How does a small protein grip a surface that mixes greasy side chains with glycine-rich loops? Side chains offer something to pack against, while glycine offers little but backbone. That is the problem posed by this site on the DUF2141 domain-containing protein of Verminephrobacter eiseniae.

Target sequence: MHIRSNARLAALVLAAPALAQAADLTLEVKNVQGTSGQILVALFNKAEGFPHTYWKTGEVVATPGVVKFVFTGIPEGTYAATAFHDQDNNKKLRTNGLGIPTEPLAFSNNAIGRNGPPAFSDASFKFTGTPQTVTLTLK

Starting minibinder, 72 residues: QPDLFFGPDDGLTEEERRAFLESEYERLKAEATTPEKARALREYFRIGARWVSGPDREPLIEMYRRMIAAVQ

Predicted starting complex, target first:
């Protein structure tokens, strides 16, 4: 019953460079109903502040049907995406007096947004760091 | 970072947002003449509160809570 002094092997953390995988993330925004204004998209990389505090944003001219936006150099990770039809080009989601959206909008993963925004976890998707397309359908 | 995606409309001051919210509340309350409509009104305000929630939004959310509590 003797406690031996252990030679401490310092765990050699070989910080092998993680292969940084980054690629194009394409958002495909469906059900665009008109040509007025633009489609505004946002990408979120964390739950805190979702859906208000975005990581990246973009815009594309509204054309009926389907529009695409490409985020380049997106690392592997977990994200959520949003889209809305910014019909008056003010870069703000139009709402009624209670703050409830009145412009067409969508969340990734087909998350429901009509009774309030979804949680980040409900809208989230995994990005592998290889080219990937995520579909958002305006409602 | 500005809230470009989901926020109270168009840079209203807190006072302007309160007035707008109170006006909408009074309009809808006049229509909530049954217990079922009162429940629907409370839920409508809860939905609004969920949309406007976010960092540094506590005073606005408190206004929603007070309005919900006042619906009978």

The binder begins with a loop, followed by three helices. Each trial mutates the parent sequence, meaning the best design so far, and is judged against it. All structures and binding effects here are computed, and only experiments could confirm them.

## Trial 1: Positions 54 and 60

Imagine a binder that differs from the parent sequence only by G54I+L60F. How would its affinity compare?

Result: Lower predicted affinity. The binder's loop residue G54 only grazes target H52, and neither I54 nor position 60 in helix 3, before or after, holds a lasting contact. Binder S53 loses its backbone hydrogen bond to target H52, perhaps because isoleucine restricts a loop that glycine leaves flexible.

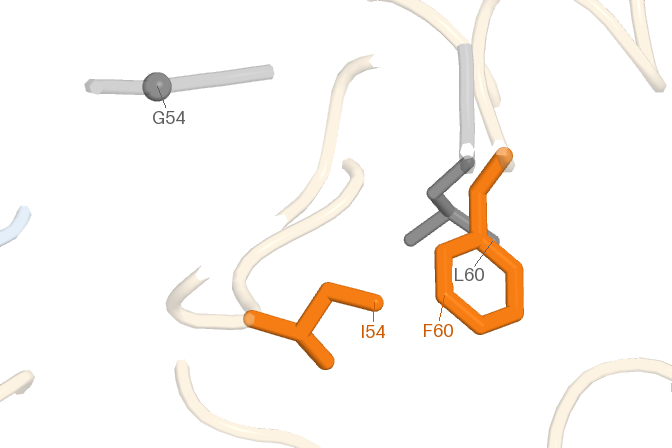
G54I+L60F, with the old binder overlaid on the new pose, old side chains gray and new ones orange; target residues, otherwise blue, are too distant to appear. These views use one predicted model apiece and draw its polar contacts as dashes; the description keeps to bonds found in a majority of the models.

## Trial 2: Positions 6 and 50

If you tried F6N+R50L, what would you anticipate?

Result: A predicted decline. In the opening loop, F6 lies against target P51, H52, L93 and F107, whereas polar N6 finds no stable partner. In helix 2, L50 trades arginine's hydrogen bond to the target N115 backbone for packing. Either loss could be responsible.

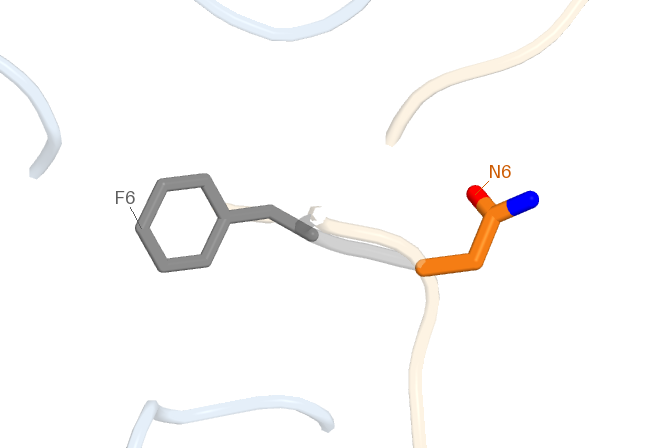
F6N, with the old binder overlaid on the new pose and no target residue near enough to show.

## Trial 3: Positions 4, 54 and 60

Weaker or stronger: the binder with L4F+G54I+L60F?

Result: Much weaker, by prediction. Binder L4 originally rests on target Y54, but the variant cannot be placed reliably, so contacts offer no explanation. With the unfavorable pair from trial 1 present, we cannot judge L4F alone.

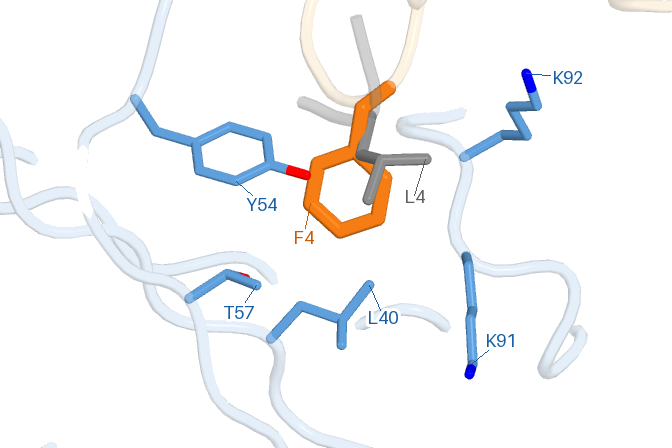
L4F with target L40, Y54, T57, K91 and K92.

## Trial 4: Positions 44, 47 and 60

Good or bad for binding: Y44E+I47Y+L60F?

Result: Bad, in the model. In helix 2, E44 lacks tyrosine's hydrogen bond to target N96 and puts a charge beside nonpolar L98 and I100. Binder Y47 and F60 add packing, but the pose moves and binder F6 leaves target F107. The added contacts apparently fail to compensate.

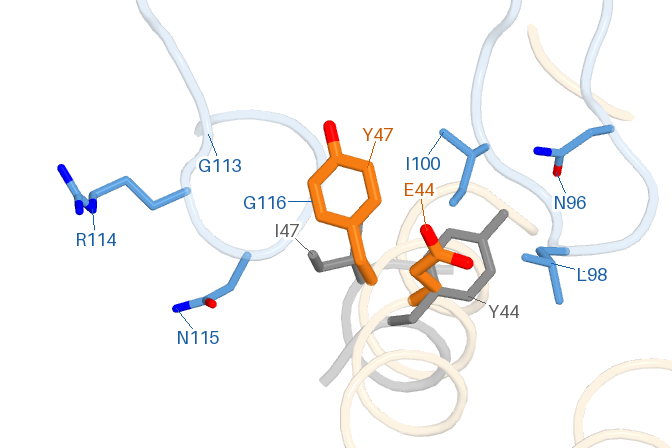
Y44E+I47Y with target N96, L98, I100, R114 and N115.

## Trial 5: Positions 6, 45 and 50

In your view, is F6T+F45V+R50S a gain or a loss?

Result: A predicted gain, and this becomes the parent sequence. Each new side chain does less: T6 merely brushes target K92, V45 gives up target L98, and S50 drops the hydrogen bond to target N115. However, the binder repositions, and its L4 gains packing on target F84 and a backbone-to-backbone hydrogen bond with L93. Smaller side chains may permit a better fit, though no single mutation can take the credit.

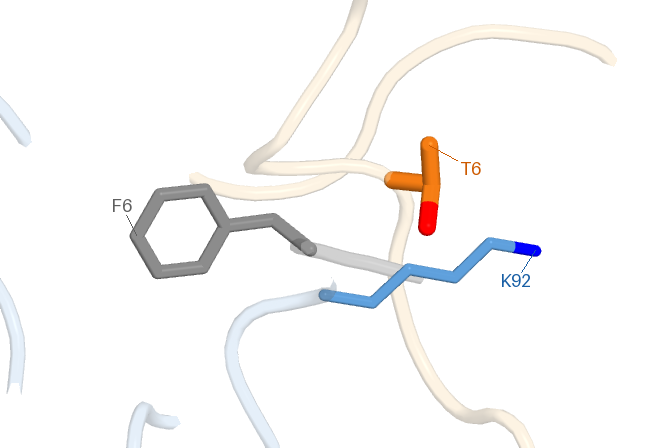
F6T near target K92, with the old binder overlaid on the new pose.

## Trial 6: Positions 24, 51 and 53

Does E24M+W51N+S53N raise, lower or preserve binding?

Result: It sharply lowers predicted binding. Beforehand, binder E24 meets target L98, binder S53 meets target H52, and W51 in helix 2 spreads across target P101, L105, F107, G113, G116 and P117. The variant has no trustworthy pose. Small, polar asparagine probably cannot replace tryptophan's broad ring, although the other mutations may contribute.

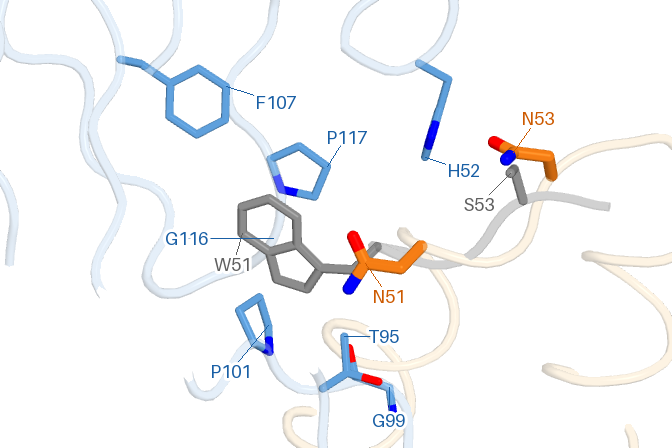
W51N+S53N overlaid on the earlier design's pose, with target H52, P101, F107, G116 and P117.

## Trial 7: Positions 4 and 55

Suppose only L4F+P55R separates a variant from the parent sequence. How does its affinity compare?

Result: Higher predicted affinity, so both mutations are carried forward. Binder F4 keeps leucine's contacts with target Y54, F84 and the L93 backbone, and also reaches L40 and K91. Loop position 55 has no persistent contact either way, so the likelier cause is the larger ring filling a mostly hydrophobic pocket.

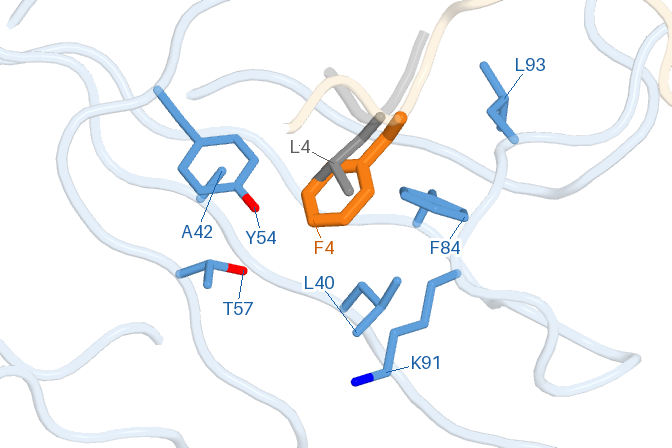
L4F with target L40, Y54, F84, K91 and L93.

## Trial 8: Positions 2 and 5

What would you expect from trying P2A+F5L?

Result: A decline in computed binding. A2 only skims target Y54, where proline sits firmly. L5 retains target L93 but lacks phenylalanine's contact with F107, and binder F4's backbone hydrogen bond moves from target L93 to H52. Proline's rigidity and the aromatic ring may both help seat this loop.

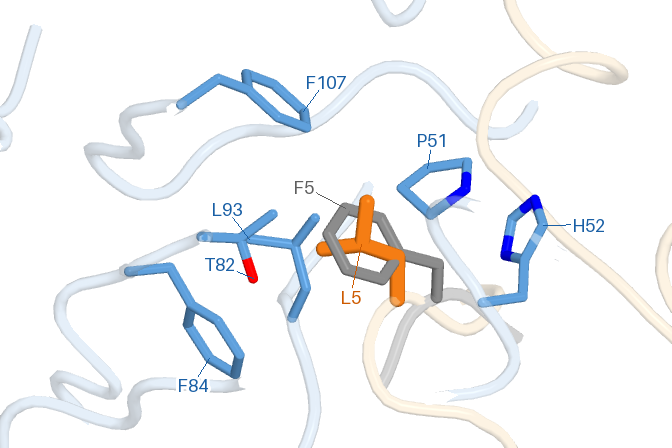
F5L with target P51, H52, L93 and F107.

## Trial 9: Positions 6, 17 and 60

Is the binder with T6I+R17K+L60Q stronger or weaker?

Result: Predicted to be far weaker. I6 reaches target H52, but binder D3 loses its hydrogen bond there. In helix 1, K17 fails to reproduce arginine's hydrogen bond to the target G97 backbone, despite sharing its charge. Polar Q60 also gives up leucine's packing on target L98. These losses plausibly add up.

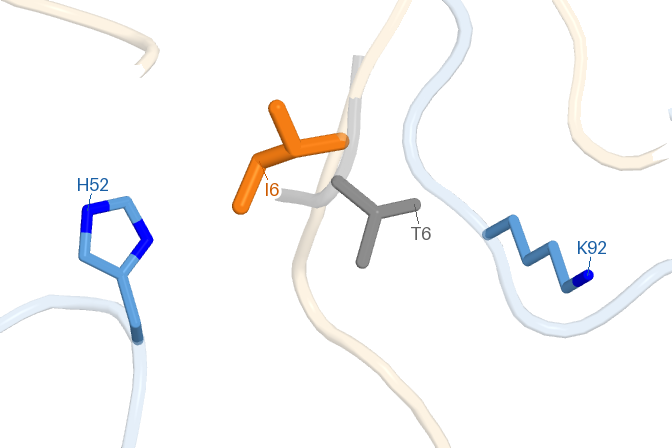
T6I with target H52 and K92.

## Trial 10: Positions 1, 4 and 7

Is Q1M+F4V+G7R good or bad for binding?

Result: Very bad, as modelled. M1 gains contacts with target Y54 and T57, but the shorter V4 misses target Y54 and K91, and R7 holds nothing steadily. Binder P8, R17 and E24 also release target G97 and L98. An underfilled pocket and the loss of a flexible glycine are both plausible causes.

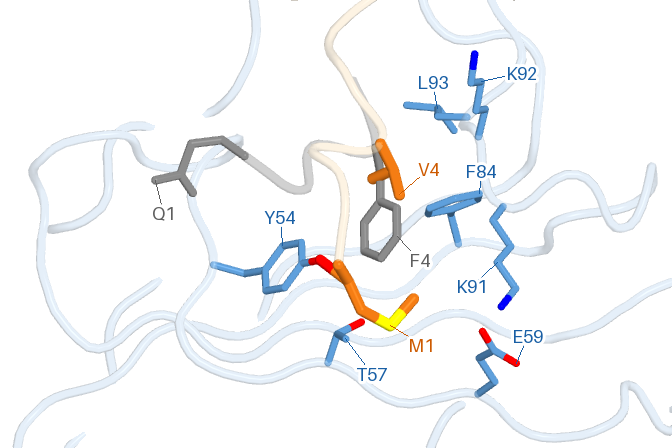
Q1M+F4V with target Y54, T57, F84, K91 and L93.

## Trial 11: Positions 4 and 52

Would you call F4Y+V52A a gain or a loss?

Result: A predicted loss. Y4 keeps phenylalanine's contacts and adds a hydrogen bond to target T57. Yet binder F5 leaves target F107, and loop residue A52 lacks valine's contact with target G99. A hydroxyl must shed water to enter a pocket, so its new bond may earn too little to offset these losses.

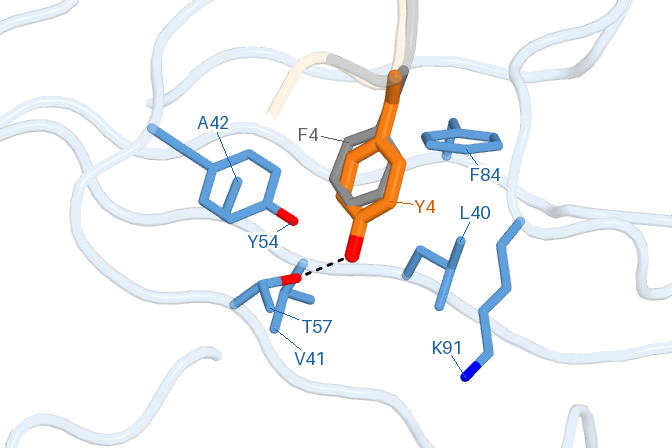
F4Y with target L40, Y54, T57, F84 and K91.

## Trial 12: Positions 3 and 8

Will D3F+P8T raise binding, lower it or leave it unchanged?

Result: It lowers predicted binding. F3 exchanges aspartate's side-chain hydrogen bond to target H52 for a backbone one and settles among target L40, A42, Y54 and F84. Meanwhile, binder F4 loses target L40 and Y54, suggesting that the neighboring rings compete for one pocket. T8 also forfeits proline's contact with target G97.

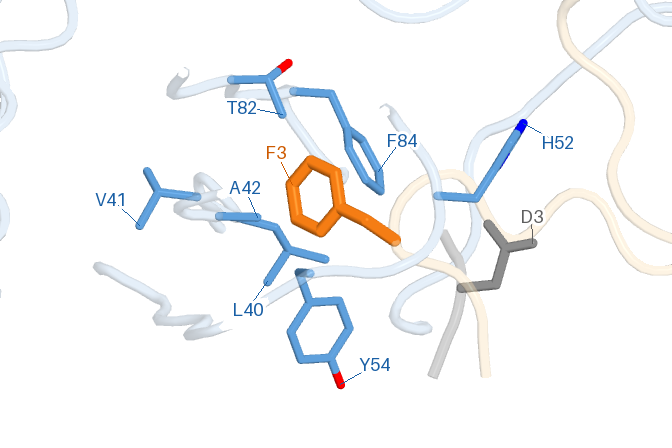
D3F with target L40, A42, H52, Y54 and F84.

## Trial 13: Positions 4 and 44

Picture the parent sequence with just F4L+Y44F. Where does its affinity stand?

Result: Far lower, by prediction. No dependable pose emerges, so we can reason only from the old contacts. Position 4 loses its pocket-filling ring, and position 44 loses the hydroxyl that bonds to target N96. Both may matter.

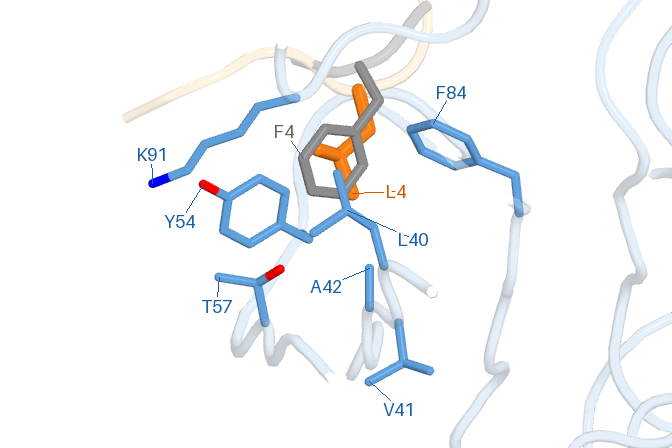
F4L with target L40, Y54, F84 and K91.

## Trial 14: Positions 6, 21 and 46

What do you anticipate if we introduce T6F+L21A+R46E?

Result: A steep predicted decline. The restored F6 leans on target H52, while binder F4's backbone bond switches from target L93 to H52, and binder P2 and P8 lose their packing. Bulk at position 6 may unseat the loop. Helical L21 and R46 make only glancing contacts, but replacing them could act indirectly.

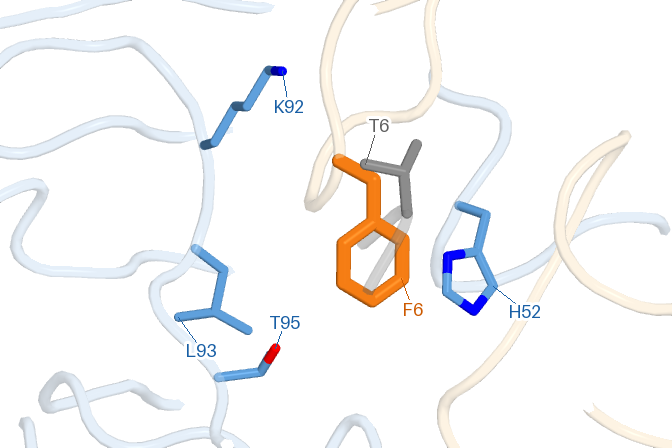
T6F with target H52, K92, L93 and T95.

## Trial 15: Positions 20 and 44

Stronger or weaker with F20Y+Y44W?

Result: Much weaker in the prediction. In the parent sequence, F20 lies against target G97, while Y44 bonds to target N96 and covers L98 and I100. The variant's placement is too uncertain to interpret, though larger aromatics may simply fit this loop poorly.

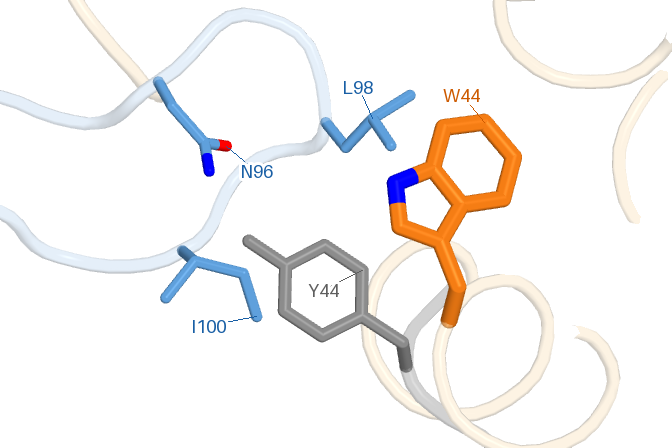
Y44W overlaid on the earlier design's pose, with target N96, L98 and I100.

## Trial 16: Positions 4, 6 and 44

Good or bad for the interaction: F4L+T6F+Y44K?

Result: Very bad for computed binding. L4 stays in the pocket but loses target K91 and the L93 backbone bond, and F6 finds no lasting partner. Charged K44 loses the bond to target N96 and scarcely reaches L98 and I100. Weakening both regions together probably explains the drop.

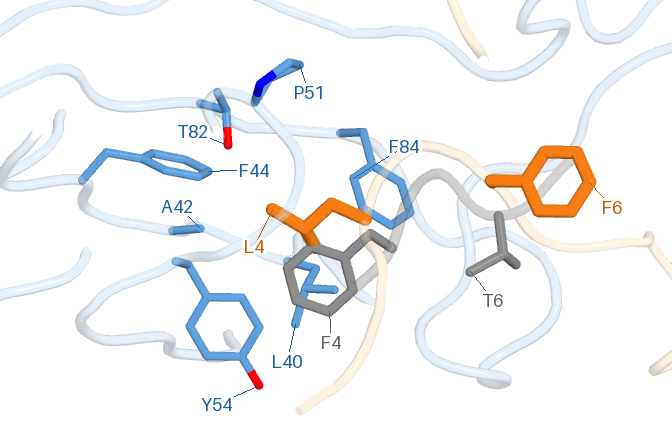
F4L+T6F with target L40, A42, P51, Y54 and F84.

## What the target wants

The best design is that of trial 7, carrying L4F+F6T+F45V+R50S+P55R, and it is predicted to bind far better than the start.

Final sequence: QPDFFTGPDDGLTEEERRAFLESEYERLKAEATTPEKARALREYVRIGASWVSGRDREPLIEMYRRMIAAVQ

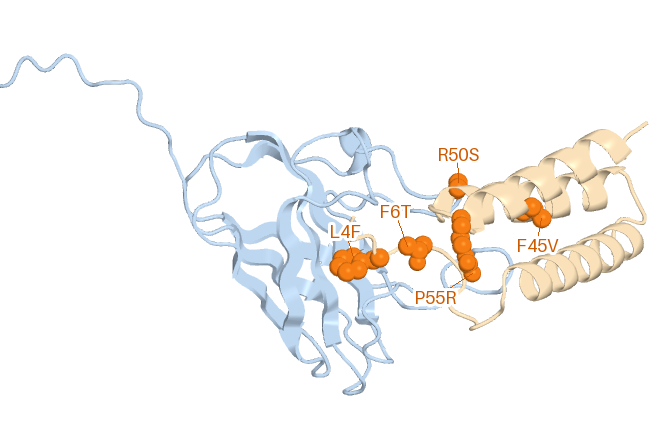
The final complex, with the target pale blue, the binder pale orange and side chains that differ from the start as orange spheres.

The predictions favor an opening loop that puts phenylalanine at binder position 4 against target L40, Y54 and F84, with its backbone bonded to L93. Around it, binder P2 rests on target Y54, binder D3 bonds to target H52, and binder F5 covers target L93 and F107.

From the helices, they favor broad W51 across target P101, F107 and P117, tyrosine at 44 to combine packing with a hydrogen bond to target N96, and arginine at 17 to reach the target G97 backbone. Nonpolar binder residues P8, F20, V52 and L60 line target G97 through G99.

The predictions argue against shrinking the aromatic anchors, replacing Y44, adding a rival ring at position 3, or returning hydrophobic bulk to position 6. Because the mutations come in groups, these preferences remain inferences. Throughout, an added contact seems to help only when the rest of the interface stays well seated.